User: The starting design is a nanobody against a DNA topology modulation protein from the Terrabacteria group. How does it sit?

Target: MQRIWITGSSGSGKTTLANIIGSKLNIPVYHNDKIFWLDNWQQRPVNEQINIAKGISEKDRWIYEGNRFNYYKKDGRYNRCDTIIFLEINRFTCLYRFVRRYLKYRGTQRPDITEGCIEKIDSDIVKYILFDYPKRKTERQKLFNEAKKDKKNVVILSGKKSINKWLKTL

Nanobody: QLQLVESGGGLVQAGGSLRLSCTASGSAAIMGWFRQGPGKEREFVAVIIIEEGITYYVDSVKGRFTISRDNAKNTLYLQMNSLKSEDTAVYYCAAPIVDDEDNKEYWGKGTRVTVSS

Here is the predicted structure of the unmutated complex.
């Protein structure tokens, strides 16, 4: 495993998993939230997002944690990855973990997000975790099936026990 | 295993109030209410993060419904005010296991609320 794409809902533990794998395998970690957001939660233009992600995906070794299912082929992420990890965590667990993270970083800068963006809880993120991400299950299933057909290393992790068991195999 | 038992449903006139209860057999870090109207899919109503007391509501009930918890009784409440015919549904309590290995949601059997005009 040299080029790893990690997907999952907000609060699923993508960032934590990415950092653990990156440390174990000595592979650089790249966070979608640093690509997606400019200062003060302004969204970076999509063409700039694609160019940054393309520059990352062209490297020999990388871990990319984040979703951006609308352009994962345009930025070379899918073509260049050898491994895709699907964090399929219960939406209520994701919300619980997101709130715990908010309390930990309340009013401060989170290290895995763009400088100048302060962690918040609002109706948009709660809606995303409880509705928007679960609704896109069909899109995730299509990606899983495509990746299996293309003979990529596909990993599905659904809880703390399965994650810990899988990590021991590295 | 977590068991959830809803109660407090019934027939009420539009503009009226009703309080639903959900008793849990064990601890949960987060609990919520969902509902399924006639011929509709189950939809989210409200959630509470127990220890922090943080709540979120779907827009259609915001300002009319209040979710709360009595930790001593291990009971979740949904106070429903200014009820509308659109609120007619079977109301379900849900409480997932945080850090569960089987990635499951636990549901009650539901309690029926009928709002008559």
């Amino acid at each position: 495993m040299q080029r790893i794409w990690i997907t999952g809902s907000s609060g699923s533990g993508k960032t934590t998993l990415a950092n653990i794998i990156g440390s174990k395998l000595n592979i650089p970690v790249y966070h979608n939230d640093k690509i997606f957001w400019l200062d003060n939660w302004q969204q970076r233009p999509v063409n700039e997002q694609i160019n940054i992600a393309k520059g990352i995906s062209e490297k020999d070794r990388w871990i990319y944690e984040g979703n951006r299912f609308n352009y994962y082929k345009k930025d070379g992420r899918y073509n260049r990855c050898d491994t895709i990890i699907f964090l399929e965590i219960n939406r209520f667990t994701c919300l619980y973990r997101f709130v715990r993270r908010y309390l930990k970083y309340r009013g401060t800068q989170r290290p895995d997000i763009t400088e100048g963006c302060i962690e918040k809880i609002d109706s948009d993120i709660v809606k995303y975790i409880l509705f928007d991400y679960p609704k896109r299950k069909t899109e995730r299933q299509k990606l899983f099936n495509e990746a299996k057909k293309d003979k990529k290393n596909v990993v599905i992790l659904s809880g703390k026990k399965s994650i810990n068991k899988w990590l021991k195999t590295l | 295993q977590l068991q959830l038992v809803e109660s407090g449903g019934g027939l009420v006139q539009a503009g009226g109030s009703l309080r639903l209860s959900c008793t849990a057999s064990g601890s949960a870090a987060i609990m919520g209410w969902f509902r399924q109207g006639p011929g509709k899919e189950r939809e989210f109503v409200a959630v509470i993060i127990i220890e922090e007391g943080i709540t979120y509501y779907v827009d259609s009930v915001k300002g009319r419904f209040t979710i709360s918890r009595d930790n001593a009784k291990n009971t979740l409440y949904l106070q429903m005010n200014s009820l509308k015919s659109e609120d007619t549904a079977v109301y379900y309590c849900a409480a997932p296991i945080v850090d569960d290995e089987d990635n499951k949601e636990y549901w009650g059997k539901g309690t029926r609320v009928t709002v008559s005009s």

Expert: It lies mainly against helices. With each chain numbered sequentially, not by an antibody scheme, binder Phe34, Ala94 and Pro96 surround target Phe92, while other hydrophobic residues cover target Leu95, Tyr96, Val99 and Val126. Binder Asp99 and Glu105 form salt bridges with target Arg97 and Arg91, respectively, and binder Asn103 hydrogen-bonds to the target backbone at Glu88 and Asn90. All structures and outcomes here are computed predictions, not measurements.

User: Does p.Pro96Ile make the binder stick better?

Expert: No, predicted binding is far worse. Proline rests against target Phe92, whereas the isoleucine mutant has no reliable placement, so contacts cannot explain the loss.

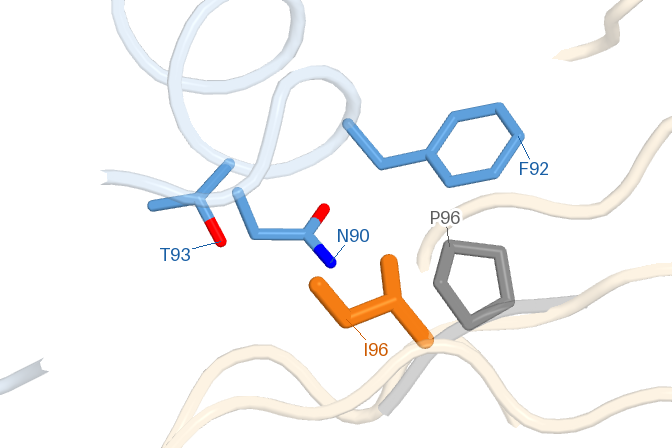
Binder p.Pro96Ile, old side chain gray and new orange, with target Asn90, Phe92 and Thr93 in blue. Only one of the repeated predictions is pictured each time, with dashes for its possible hydrogen bonds; some don't hold up in repeat predictions, and the text doesn't count them.

User: If the incumbent, the best design so far, acquires p.Ile49Gln, which way does binding move?

Expert: Sharply downward, by prediction. Isoleucine packs against target Val99, and with glutamine no convincing complex emerges. A polar amide probably suits this greasy patch poorly.

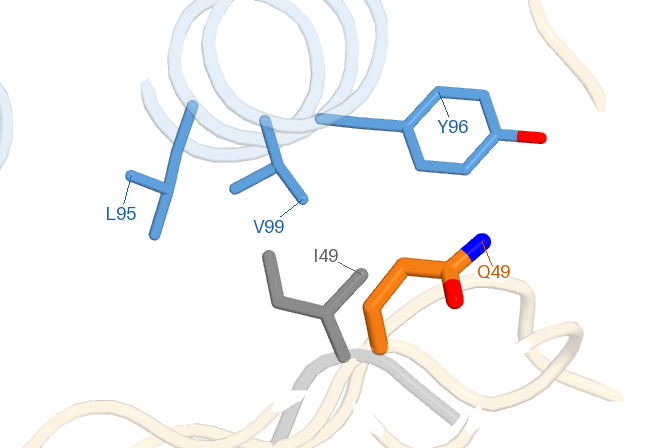
Binder p.Ile49Gln with target Leu95, Tyr96 and Val99.

User: Is p.Pro96Thr an upgrade over the incumbent?

Expert: Yes, it is a predicted upgrade and becomes the incumbent. Threonine keeps the contact with target Phe92 and adds a hydrogen bond to target Asn90. Isoleucine is also branched, so threonine's smaller size or hydroxyl may be what separates them.

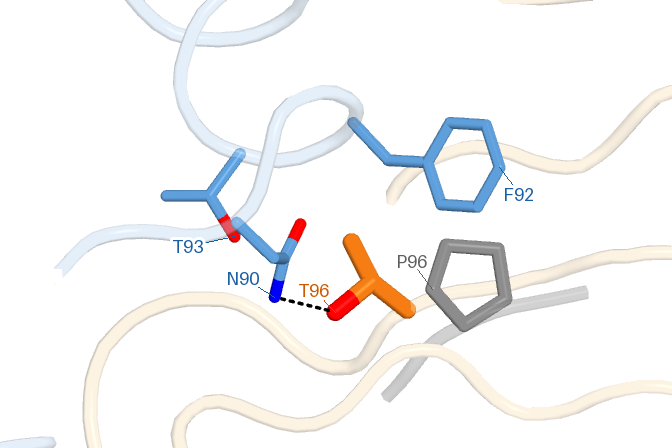
Binder p.Pro96Thr with target Asn90, Phe92 and Thr93.

User: Would p.Val47Tyr count as affinity-maturing?

Expert: No, it severely erodes predicted affinity. Valine only grazes target Leu95, Val126 and Leu130. Tyrosine presses against the first two, but binder Phe34, Phe44 and Tyr56 lose hydrophobic contacts, suggesting that the ring crowds its neighbours.

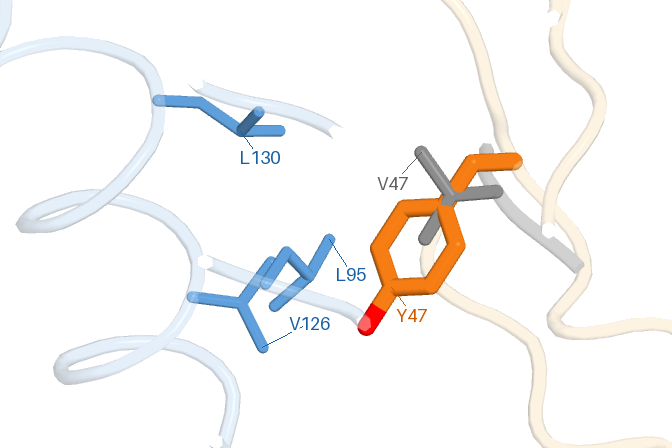
Binder p.Val47Tyr with target Leu95, Val126 and Leu130.

User: Is p.Lys104Thr an upgrade?

Expert: No, more of a predicted sidegrade, so it is not kept. Both residues hydrogen-bond to target Asn90 through their backbone, which may explain why the side chain matters little.

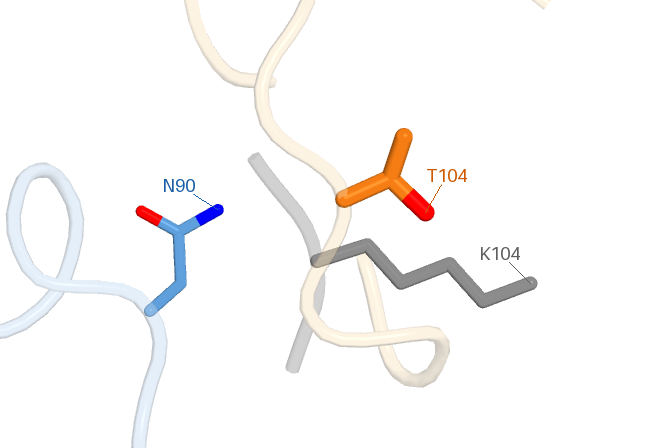
Binder p.Lys104Thr with target Asn90.

User: Does p.Tyr56Arg tighten the binder's hold?

Expert: No, it weakens modelled binding. Tyrosine covers target Val99, Ile121 and Val126, while arginine retains only Val126. A flexible, charged chain is probably a poorer cover for these hydrophobic residues.

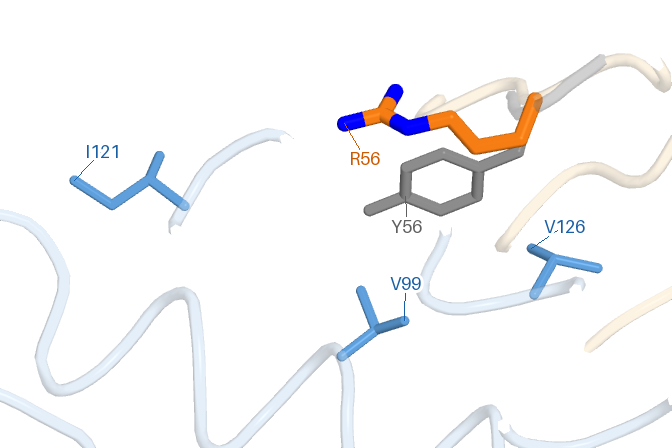
Binder p.Tyr56Arg with target Val99, Ile121 and Val126.

User: Suppose the incumbent acquires p.Asp99Phe. Where does binding go?

Expert: Downward, the prediction says. Aspartate sits just within reach of target Arg97 and Lys160, and phenylalanine finds no lasting contact. Losing a negative charge near these positive residues may be the cost.

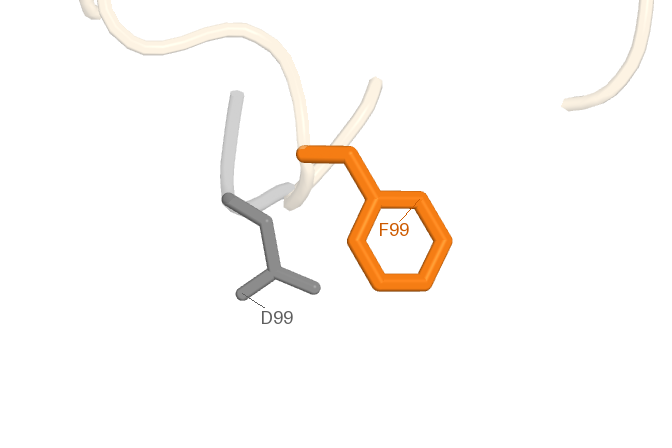
Binder p.Asp99Phe, with the old binder laid onto the new pose.

User: Does p.Val98Gly upgrade the incumbent?

Expert: No, it is a predicted downgrade. Valine leans on target Tyr96, whereas glycine merely brushes target Thr93. Binder Asn103 gains contacts, apparently without making up for the lost packing.

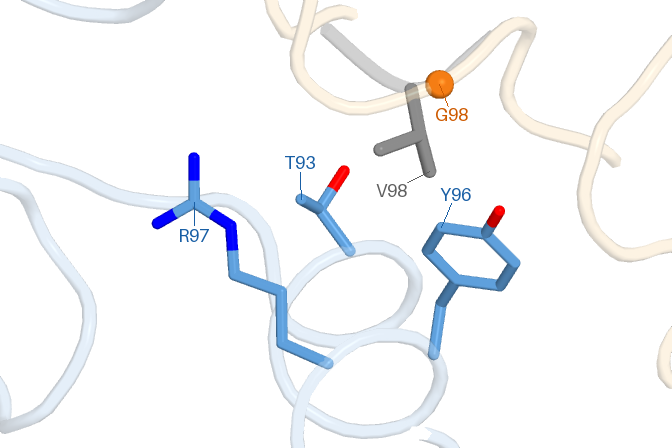
Binder p.Val98Gly with target Thr93, Tyr96 and Arg97.

User: Would p.Glu105Trp mature affinity?

Expert: No, computed affinity falls steeply. Glutamate lies against target Asn90, Arg91 and Phe92, forming a salt bridge with the arginine. The tryptophan mutant has no dependable pose, so lost charge and added bulk are only possible causes.

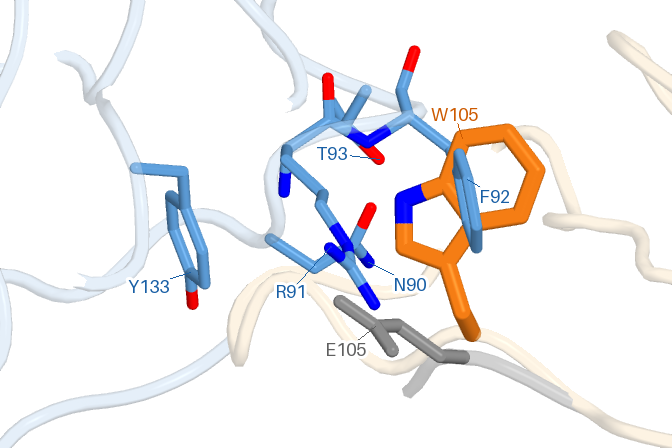
Binder p.Glu105Trp laid onto the earlier design's pose, with target Asn90, Arg91 and Phe92.

User: Is p.Asn103Asp an upgrade?

Expert: No, a sidegrade in the predictions, so asparagine stays. Asparagine hydrogen-bonds to target Glu88, Asn90 and Ser158, and aspartate to target Asn90 and Thr93. Their similar size and polarity plausibly let either engage this loop.

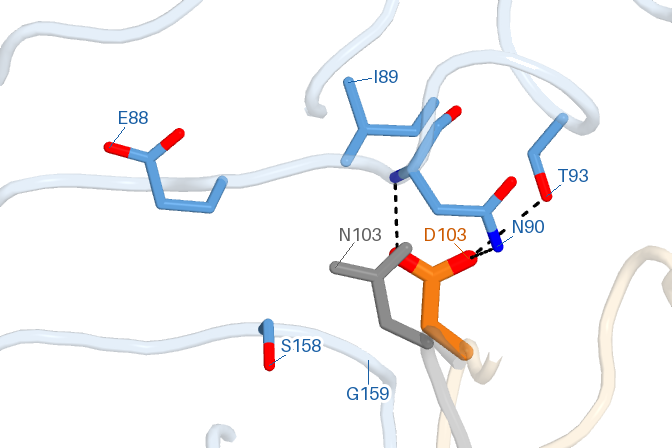
Binder p.Asn103Asp with target Glu88, Asn90, Thr93 and Ser158.

User: Does p.Val98Lys make the binder stick better?

Expert: No, expected binding stays roughly where it is, and the incumbent stands. Lysine preserves valine's packing against target Tyr96, probably through its hydrocarbon stem. Its charge approaches the like-charged target Arg100, and binder Thr96 loses its hydrogen bond, with no evident net cost.

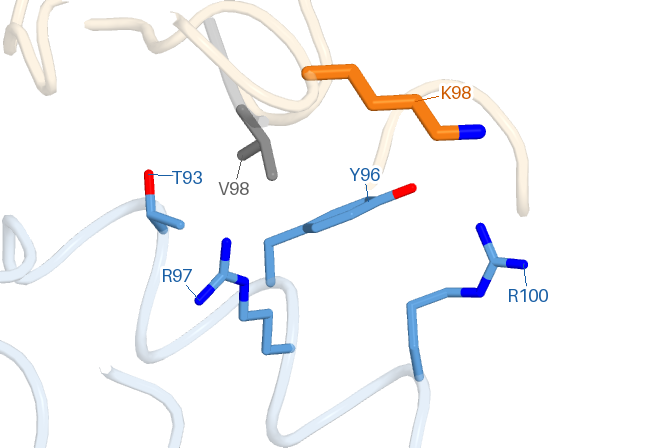
Binder p.Val98Lys with target Tyr96 and Arg100.

User: With p.Asn103Tyr, which direction would binding move?

Expert: Far downward, as modelled. Tyrosine reaches target Thr93, Arg97 and Lys160 but gives up asparagine's hydrogen bonds to target Glu88 and Ser158. Broader contact seems a poor replacement for a compact polar fit.

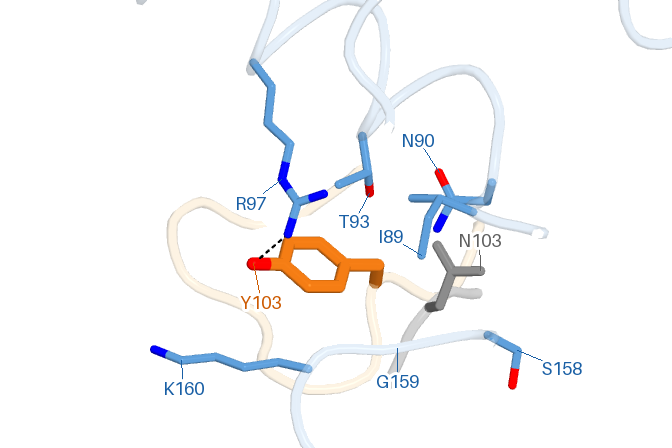
Binder p.Asn103Tyr with target Thr93, Arg97, Ser158 and Lys160.

User: Is p.Ala94His an upgrade over the incumbent?

Expert: Yes, a predicted upgrade, and it joins Thr96 in the incumbent. Histidine, like alanine, contacts target Phe92, while binder Phe44 now meets that ring too and other nearby contacts rearrange. The larger side chain may fill the space more snugly, though the contacts do not settle this.

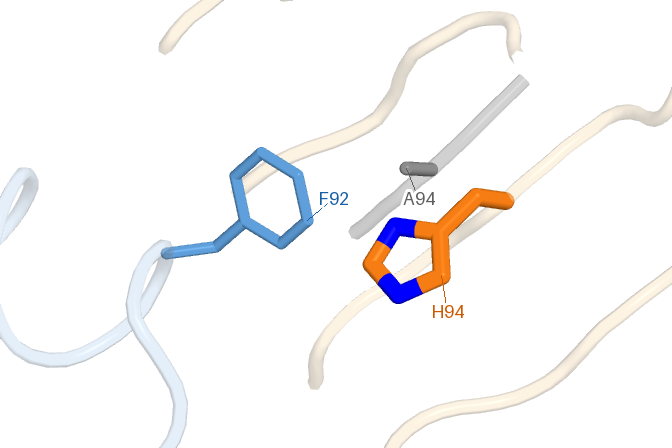
Binder p.Ala94His with target Phe92.

User: Is p.Tyr56Gly an affinity-maturing substitution?

Expert: No, it greatly erodes predicted affinity. In this incumbent, tyrosine rests on target Leu95 and Val126, while glycine makes no consistent contact. Together with the arginine mutant, this suggests that the patch needs a broad hydrophobic cover.

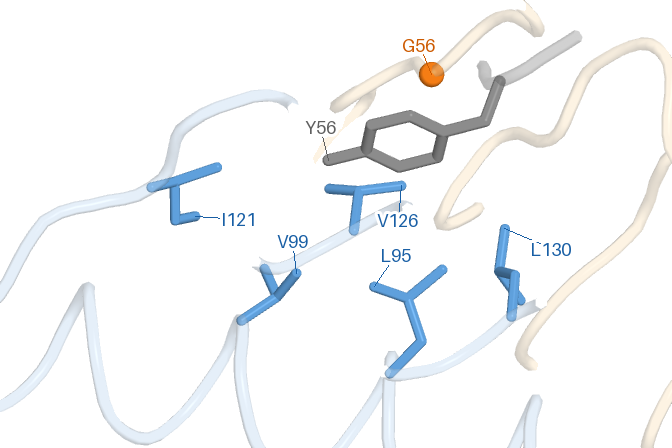
Binder p.Tyr56Gly with target Leu95 and Val126.

User: Is p.Asn103Leu an upgrade?

Expert: No, a large predicted downgrade. Asparagine here touches only target Thr93, and the leucine mutant cannot be placed with confidence. Lost polarity is a plausible cause, but these contacts do not show it.

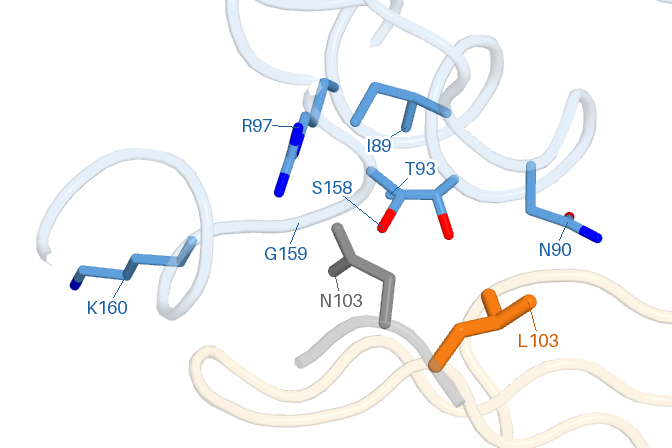
Binder p.Asn103Leu with target Asn90, Thr93 and Ser158.

User: Does p.Glu101Leu help the binder stick?

Expert: No, computed binding is about level, so glutamate stays. It only skims target Lys160 and Lys161, and leucine holds no stable contact, so there appears to be little to lose.

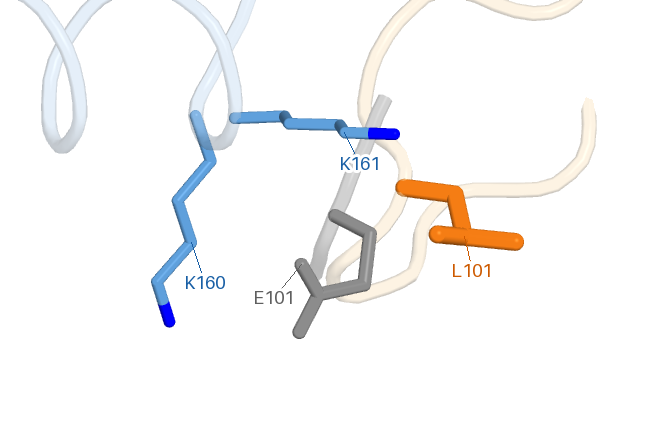
Binder p.Glu101Leu with target Lys160 and Lys161.

User: If the present incumbent acquires p.Val98Gly, where does binding move?

Expert: Upward, by prediction, and this mutant becomes the incumbent. Valine's packing against target Thr93 and Tyr96 fades to a light touch, while binder Asn103 gains hydrogen bonds to target Asn90 and Ser158. Glycine may let the binder's loop settle. The same substitution hurts with binder Ala94, so its benefit appears to depend on His94.

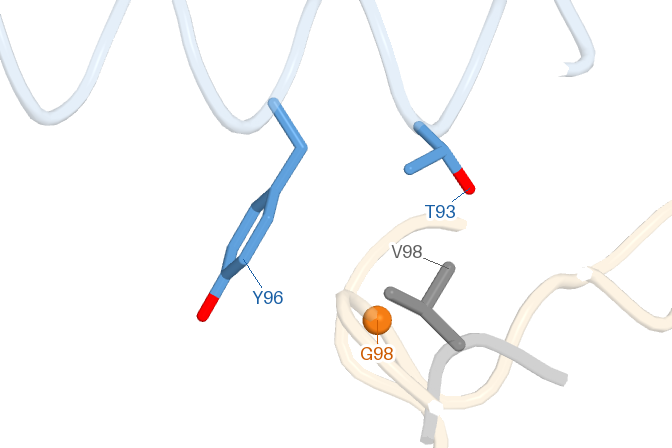
Binder p.Val98Gly with target Thr93 and Tyr96.

User: Is p.Asn103Leu an upgrade over this incumbent?

Expert: No, it is a large downgrade in predicted binding. Asparagine's hydrogen bonds to target Glu88, Asn90 and Ser158 vanish, leucine lies against target Thr93 and Tyr96, and the binder shifts, losing some packing around target Phe92. Leucine's side chain cannot hydrogen-bond, so it probably cannot anchor the loop.

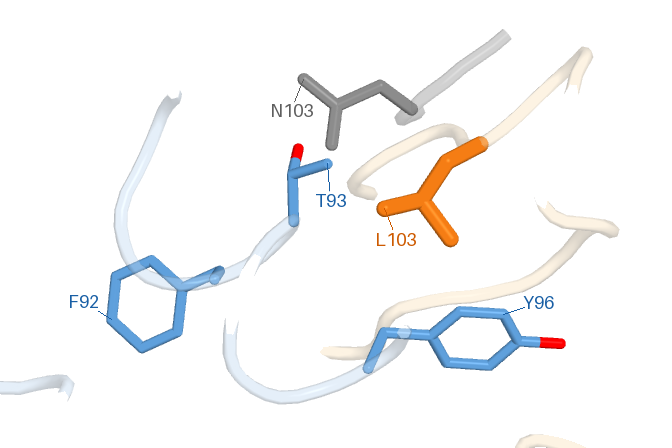
Binder p.Asn103Leu, the old binder laid onto the new pose, with target Phe92, Thr93 and Tyr96.

User: Which design ranks best overall?

Expert: The one carrying p.Ala94His, p.Pro96Thr and p.Val98Gly. It is predicted to bind far better than the start, with moderate confidence in its interface.

Sequence: QLQLVESGGGLVQAGGSLRLSCTASGSAAIMGWFRQGPGKEREFVAVIIIEEGITYYVDSVKGRFTISRDNAKNTLYLQMNSLKSEDTAVYYCHATIGDDEDNKEYWGKGTRVTVSS

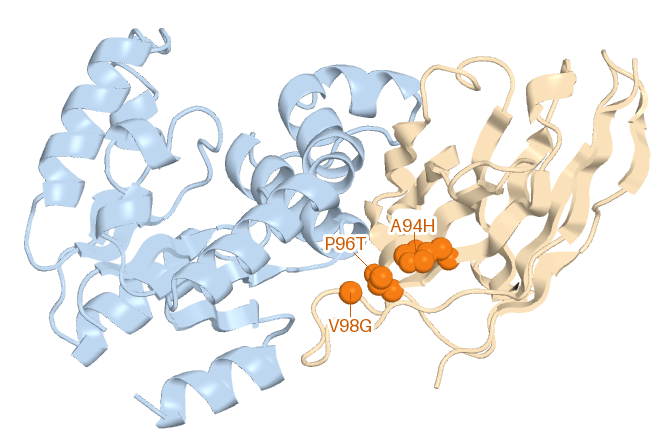
The final complex, target pale blue and binder pale orange, with side chains that differ from the start as orange spheres.

User: What does this target want from a binder?

Expert: The predictions favor hydrophobic cover for its helices, with binder Ile49 on target Val99, an aromatic Tyr56 on target Val126, and binder Phe34, Phe44 and His94 around target Phe92. Beside that patch, they favor a small polar residue at binder position 103, asparagine or aspartate, for the target's Asn90 loop, and retaining the binder's acidic Asp99 and Glu105.

Threonine is preferred at binder position 96, although its hydrogen bond does not persist in the final design, and glycine helps at 98 only alongside His94. Binder positions 101 and 104 tolerate the substitutions tried. The predictions argue against tyrosine at binder position 47, glutamine at 49, isoleucine at 96, removing the ring at 56, and bulky or hydrophobic replacements at 99, 103 and 105.